Scientist: A histidine just ahead of two terminal glycines marks this site on our target, ubiquitin-related modifier 1. The binder is a nanobody, numbered sequentially rather than by an antibody scheme.

Target: MTELNITLQFSGGMELLFDKQIEIKTSIPSEINGVKTTMKELIEFVKDKHLKERPELFVDGDTVRPGILVLINDADWELEGELEYEVAEGDKIVFISTLHGG

Starting binder: EVQLLESGGGEVQPGGSLRLSCAASGFTLSDDLMSWYRQAPGKQREWVSYITPGGETGYAESVKGRFTISRDNAKNTLYLQMSSLRAEDTAVYYCAKPNSDGRPYGGGGGRHVWGQGTLVTVKP

Computed backbone of the complex, before any changes:
């Protein structure tokens, strides 16, 4: 009943970890195990459902690897609460890295 | 030591243009994800643009079509070409790069290395 339709985008070489997909349109439950879906749950979902290889290049613990820029609807997630940002219907979430330059 | 030094700010009339520069030292600028941010008086710092080592760029919707990020590898310098400037663009502009030393969370901007900023004022 409560699905959120979101767009994931990858740049800077990050897309190589996702079978060269630069954009994935997907859906995620608004709650997971009785908890509102935040970026913490979204990152785990992305890792579990879409990441094809090399998880150490995407995640570090419960968050993204150092050096990855995360944008939520064109805003730096640092301004939106980072891991605590509650994911909303129609959100565009961008992960940008330096893998391509390395 | 990594350092970023912004310049090129100043006063400009609405509709005018400015080019901001960010001189980098202590690293090769073209090997990193580089960004511009801005902070208007009394507001939170906001993202403006990025450029990746591969030359991919992105822009905040509020500046898309008016601002262009670029770099000059020979000078190890990042640029922000601003045109069609508006009063809402008045802010201190900062260049930044990700902090790559294994600290995945920030306190007061700990995810980035920042310059000191350059002031852009768009007058009525």
């Amino acid at each position: 009943m409560t699905e959120l339709n979101i767009t994931l985008q990858f740049s800077g070489g990050m897309e190589l970890l996702f079978d060269k997909q630069i954009e994935i349109k997907t859906s995620i439950p608004s709650e997971i195990n009785g908890v509102k879906t935040t970026m913490k749950e979204l990152i785990e979902f992305v890792k579990d459902k879409h990441l094809k290889e090399r998880p150490e290049l995407f995640v570090d613990g419960d968050t993204v690897r150092p050096g990855i820029l995360v944008l939520i609807n064109d805003a730096d997630w640092e301004l939106e609460g980072e891991l605590e940002y509650e994911v909303a219907e129609g959100d565009k979430i961008v992960f940008i890295s330096t893998l391509h330059g390395g | 030591e990594v350092q970023l030094l912004e310049s090129g700010g100043g006063e400009v009339q609405p509709g005018g243009s400015l080019r901001l520069s960010c001189a980098a030292s202590g690293f090769t600028l073209s090997d990193d994800l580089m960004s511009w941010y801005r902070q208007a008086p009394g507001k939170q710092r906001e993202w403006v643009s990025y450029i990746t080592p591969g030359g991919e760029t992105g822009y905040a919707e509020s500046v898309k079509g008016r601002f262009t990020i670029s770099r000059d590898n020979a000078k190890n310098t990042l640029y922000l070409q601003m045109s069609s400037l508006r009063a809402e663009d008045t802010a201190v502009y900062y260049c930044a790069k990700p902090n790559s030393d294994g600290r995945p969370y920030g306190g007061g901007g700990g995810r980035h290395v920042w310059g000191q900023g350059t002031l852009v004022t768009v007058k009525p």

How do they meet?

Colleague: All structures and binding effects here are inferred by computation, not measured. The binder's Leu33, Trp47 and Tyr50 cover a hydrophobic patch formed by the target's Leu69, Leu71 and Ile96. Binder Tyr37 hydrogen-bonds to target Asp76, and binder Arg111 forms a salt bridge with target Glu82. Each round is compared with the reference, the best design so far.

Scientist: What comes of mutating the binder's Gly108 to Pro and Gly109 to Leu in CDR3?

Colleague: The pair ranks better and becomes the reference. Neither glycine has a lasting contact, whereas Leu109 packs against the target's Asp76, Glu78 and Leu79, and the backbones of Leu109 and Gly110 hydrogen-bond to that glutamate. Pro108 only grazes Leu79, though it may stiffen the loop. Neither mutation can take sole credit.

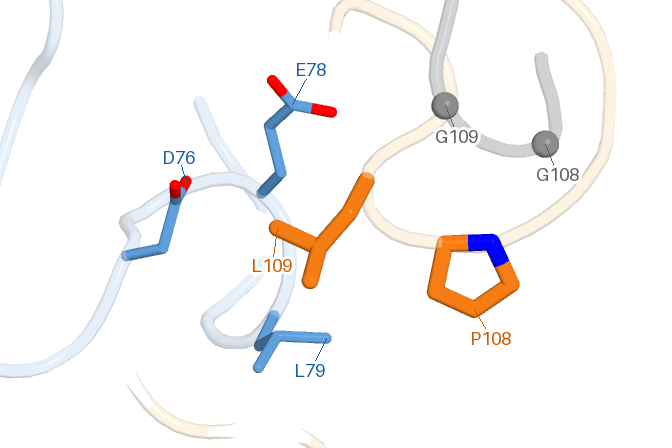
Gly108 to Pro and Gly109 to Leu, with old side chains gray, new ones orange, and target Asp76, Glu78 and Leu79 blue. Here and below, any dashes link polar atoms that lie close in one sampled model; the discussion ignores those that don't recur across predictions.

Scientist: And Leu109 to Val?

Colleague: Predicted affinity falls. Valine keeps none of leucine's contacts, and neighboring Gly110 loses its hydrogen bond. The shorter side chain probably cannot reach the target's helix.

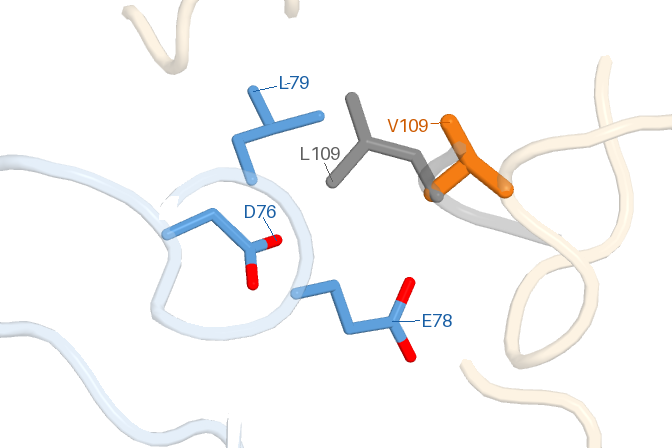
Leu109 to Val, beside target Asp76, Glu78 and Leu79.

Scientist: What about Leu109 to Asp?

Colleague: It ranks far worse. Leucine's packing gives way to a faint touch on target Glu78, and the Gly110 bond goes again. The target's Asp76 and Glu78 likely repel another carboxylate.

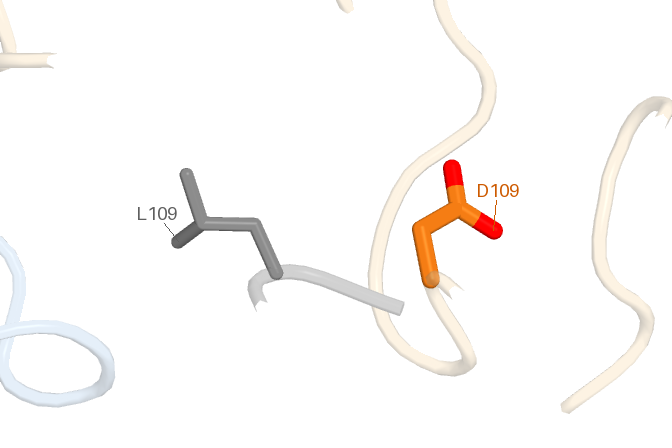
Leu109 to Asp, with the old binder laid onto the new pose.

Scientist: Suppose Leu109 to Ile comes with Arg111 to Gly?

Colleague: The modelled interaction gets much weaker. Isoleucine retains most of leucine's contacts, except the packing against target Glu78. Gly111 keeps a backbone bond to Glu78 but gives up arginine's packing there and its salt bridge to Glu82. Losing that charge pair plausibly matters, though both mutations may contribute.

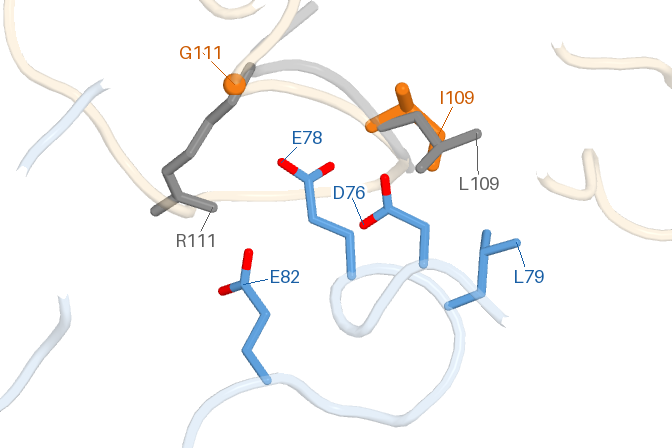
Leu109 to Ile and Arg111 to Gly, with target Asp76, Glu78, Leu79 and Glu82.

Scientist: How do Gly102 to Leu and Pro108 to Ser fare, both in CDR3?

Colleague: They make a poorer predicted binder. Position 102 skims target Pro66 either way, and serine drops proline's light contact with target Leu79. Such small differences don't explain the result.

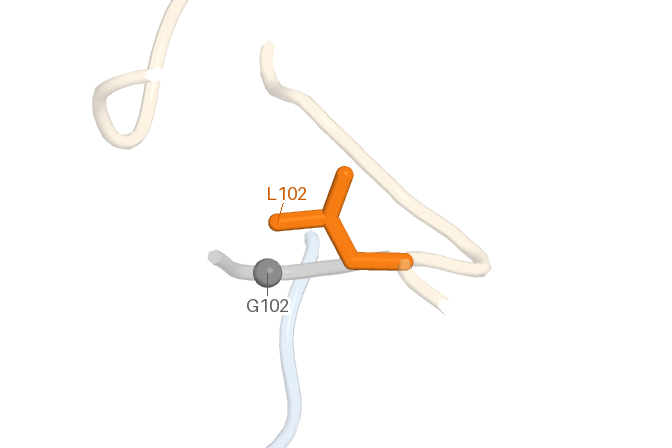
The binder's Gly102 to Leu, with the old binder superposed on the new pose.

Scientist: What does Ser35 to Val do in CDR1?

Colleague: It is predicted to bind far worse. Both residues only brush target Leu69, but in CDR3, Pro98 loses its packing against target Gly67 and Gly110 its bond to target Glu78. The branched side chain may disturb how that loop sits.

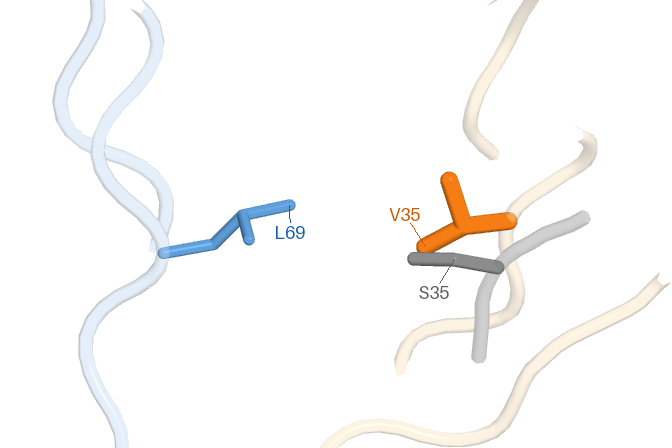
Ser35 to Val, near target Leu69.

Scientist: And Thr52 to Ile in CDR2, with Pro108 to Leu?

Colleague: Predicted affinity falls sharply. Position 52 still rests against target Gly12, and Leu108 gains packing and a backbone bond with target Glu78. However, binder Tyr50 and Glu56 lose hydrogen bonds to the target's Ser11 and Gly12, respectively, which may outweigh the gains.

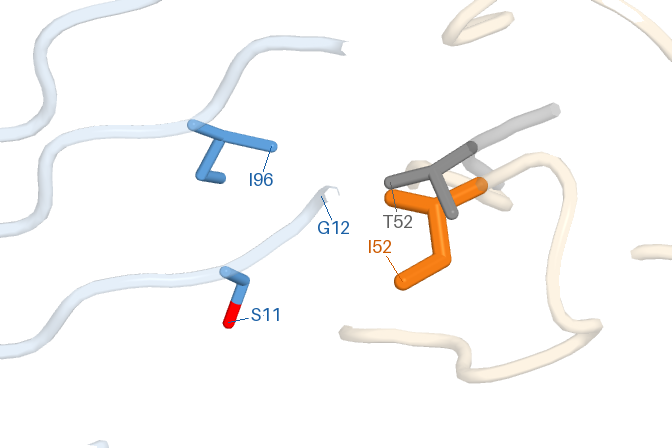
Thr52 to Ile, with target Ser11, Gly12 and Ile96.

Scientist: What if Ser35 to Arg accompanies Leu109 to Asp?

Colleague: That ranks far worse than the reference. Arg35 reaches the backbone of target Gly67 with a new hydrogen bond, but Asp109 holds none of leucine's contacts. Since the aspartate does badly alone, arginine's own effect is unclear.

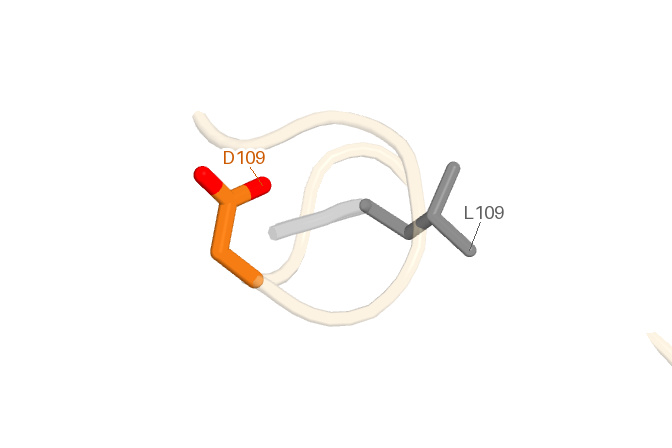
Leu109 to Asp, with the old binder overlaid on this variant's pose.

Scientist: How about Glu56 to Met in CDR2, plus Arg111 to Tyr?

Colleague: This is a much poorer predicted binder. Methionine loses glutamate's hydrogen bonds to target Ser11 and the Gly12 backbone. Tyrosine still lies against target Glu78 but loses the backbone bond there and the Glu82 salt bridge. Either set of losses could be responsible.

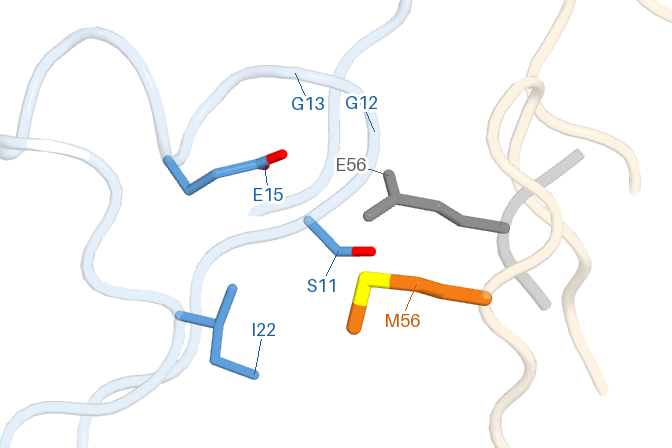
Glu56 to Met, with target Ser11, Gly12, Glu15 and Ile22.

Scientist: Take Leu109 to Lys with His112 to Ser, in CDR3.

Colleague: They rank far worse. In the reference, Leu109 is well packed and His112 lightly meets the target's Leu69, Asp76 and Glu78. The variant cannot be placed reliably on the target, so its contacts offer no explanation.

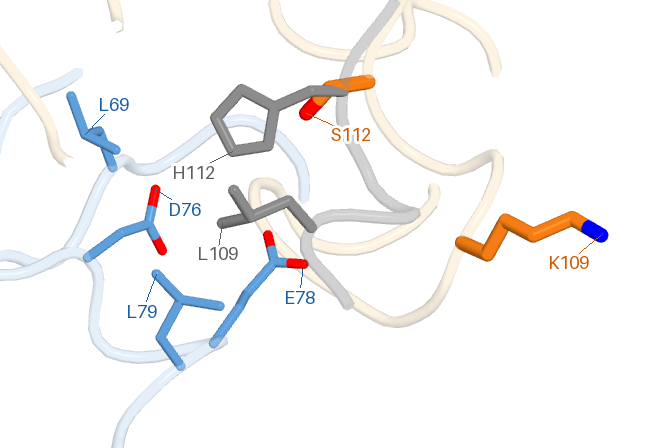
Leu109 to Lys and His112 to Ser, laid onto the earlier design's pose beside target Leu69, Asp76, Glu78 and Leu79.

Scientist: What happens with Glu56 to Ser alone?

Colleague: The modelled interaction gets weaker. Serine removes a negative charge near target Glu15, but also the hydrogen bonds to Ser11 and Gly12. Those bonds seem worth more than the repulsion costs.

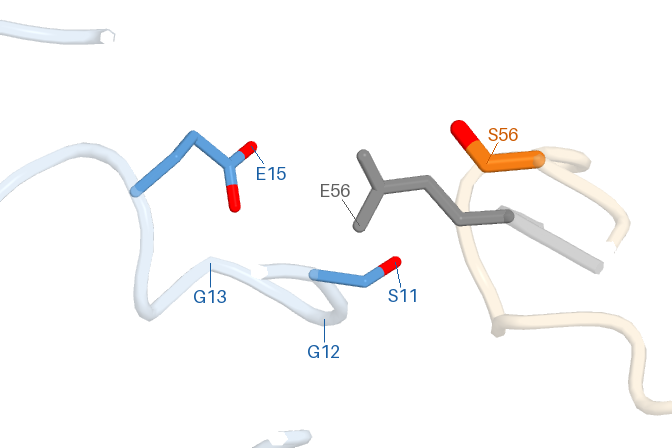
Glu56 to Ser, with target Ser11, Gly12, Gly13 and Glu15.

Scientist: And Pro104 to Arg in CDR3?

Colleague: Predicted affinity rises, and the mutation joins the reference. Proline has no stable contact, while arginine forms a salt bridge with target Glu82, already the partner of binder Arg111. Another long, positive side chain appears to suit this acidic region.

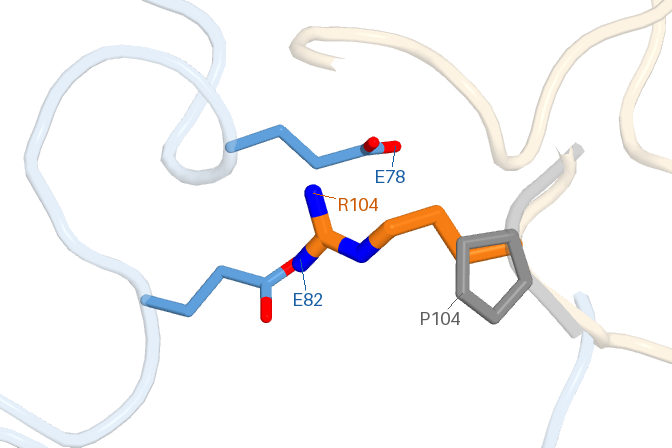
Pro104 to Arg, with target Glu78 and Glu82.

Scientist: What of Asp32 to Ala in CDR1, with Pro53 to His in CDR2?

Colleague: The variant is predicted to bind better, so both carry forward. Position 32 stays barely in reach of target Thr98. Histidine keeps proline's packing against the target's Thr98 and His100 and adds Gly12 and Leu99. Elsewhere, binder Pro98 packs against target Gly67, and binder Asn99 gains a backbone-to-backbone bond with it. This round doesn't separate the two mutations.

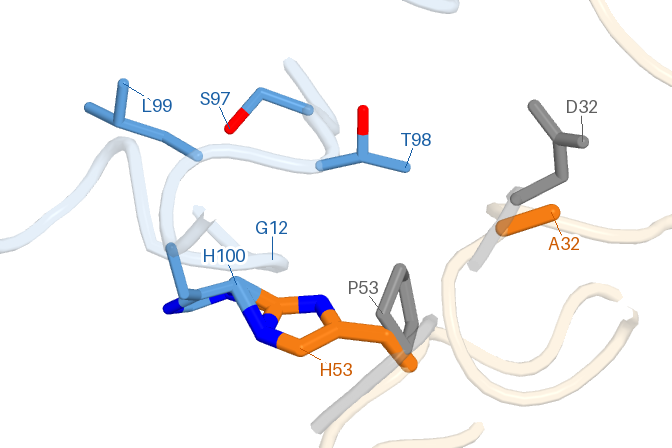
Asp32 to Ala and Pro53 to His, with target Gly12, Thr98, Leu99 and His100.

Scientist: How does Asp31 to Ser in CDR1 do with Asn99 to Asp in CDR3?

Colleague: The combination ranks worse. Position 31 remains marginal, but Asp99 loses the backbone bond to target Gly67, and binder Arg111 loses its own to target Glu78. That suggests a shift in CDR3, which either mutation might cause.

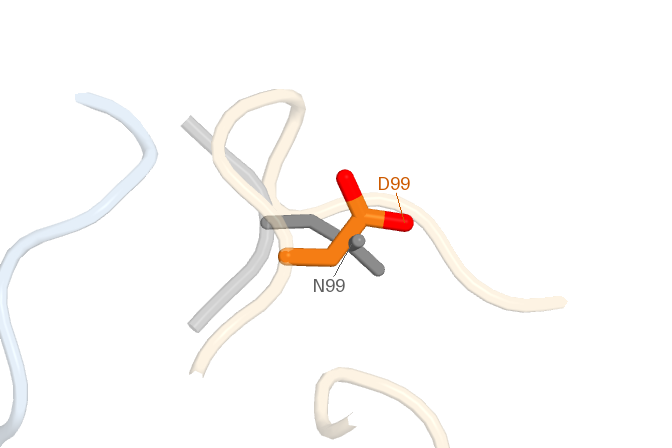
Asn99 to Asp in the binder.

Scientist: And His53 to Gly?

Colleague: It ranks about the same, so the reference keeps histidine. Glycine retains only a trace of contact with target His100, while binder Tyr50 regains a hydrogen bond to target Ser11. That bond may compensate, or the earlier gain may owe more to removing proline or to Ala32 than to histidine's packing.

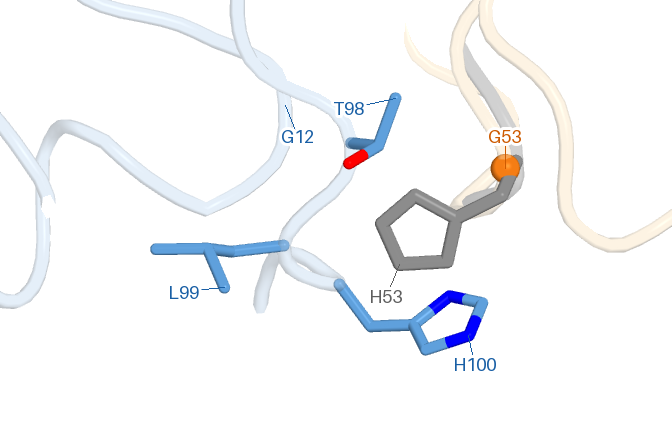
His53 to Gly, with target Gly12, Thr98, Leu99 and His100.

Scientist: What about Ser100 to Thr in CDR3?

Colleague: Predicted affinity is essentially unchanged, and serine stays. Both residues sit at the fringe of the target's Pro66 and Gly67, and threonine adds only a glancing contact with target Gly102.

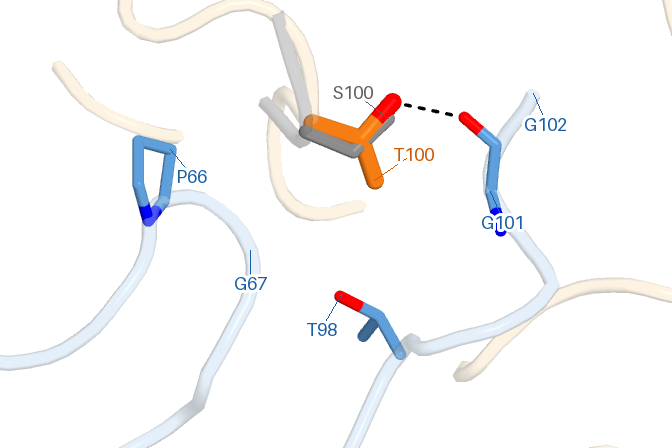
Ser100 to Thr, with target Pro66, Gly67, Thr98, Gly101 and Gly102.

Scientist: And Ser100 to Pro together with Gly110 to Arg?

Colleague: The modelled interaction becomes far weaker. Proline loses serine's light contacts, and adjacent Asn99 loses its bond to target Gly67. Arg110 preserves the backbone bond to target Glu78. Proline's rigidity or the loss of a flexible glycine could strain the loop.

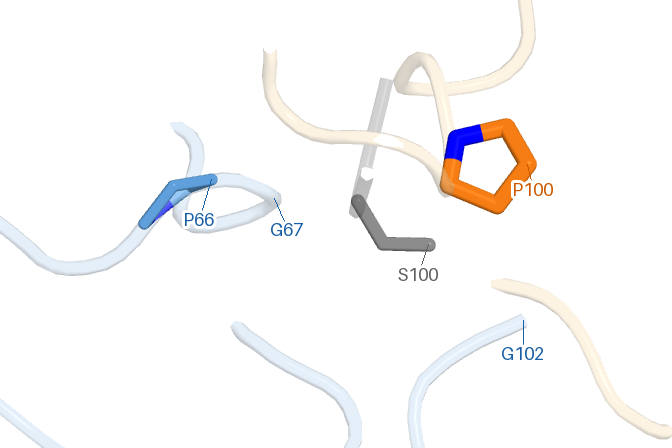
Ser100 to Pro, with target Pro66, Gly67 and Gly102.

Scientist: Which design comes out best overall?

Colleague: The one combining Asp32 to Ala, Pro53 to His, Pro104 to Arg, Gly108 to Pro and Gly109 to Leu. It ranks far better than the start, with a confidently predicted interface.

Its sequence is: EVQLLESGGGEVQPGGSLRLSCAASGFTLSDALMSWYRQAPGKQREWVSYITHGGETGYAESVKGRFTISRDNAKNTLYLQMSSLRAEDTAVYYCAKPNSDGRRYGGPLGRHVWGQGTLVTVKP

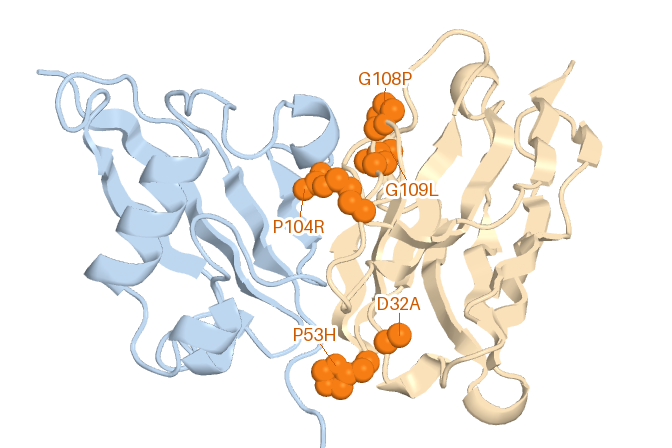
The whole final complex, with the target pale blue, the binder pale orange, and side chains that differ from the start as orange spheres.

Scientist: So what does this target want from a binder?

Colleague: The predictions favor leucine at binder position 109, against the target's Asp76, Glu78 and Leu79, and arginine at 104, facing target Glu82. They also favor keeping Arg111, although it is only replaced alongside other mutations. At 56, glutamate's reach toward target Ser11 and Gly12 is preferred despite the nearby like charge.

The binder's Leu33, Trp47 and Tyr50 cover the hydrophobic patch, and Tyr37 bonds to target Asp76, but no round varies them. Position 53 tolerates glycine, and 100 tolerates threonine. The predictions argue against a shorter or acidic residue at 109, valine at 35, and combinations that cost CDR3 its backbone hydrogen bonds to the target's Gly67 and Glu78.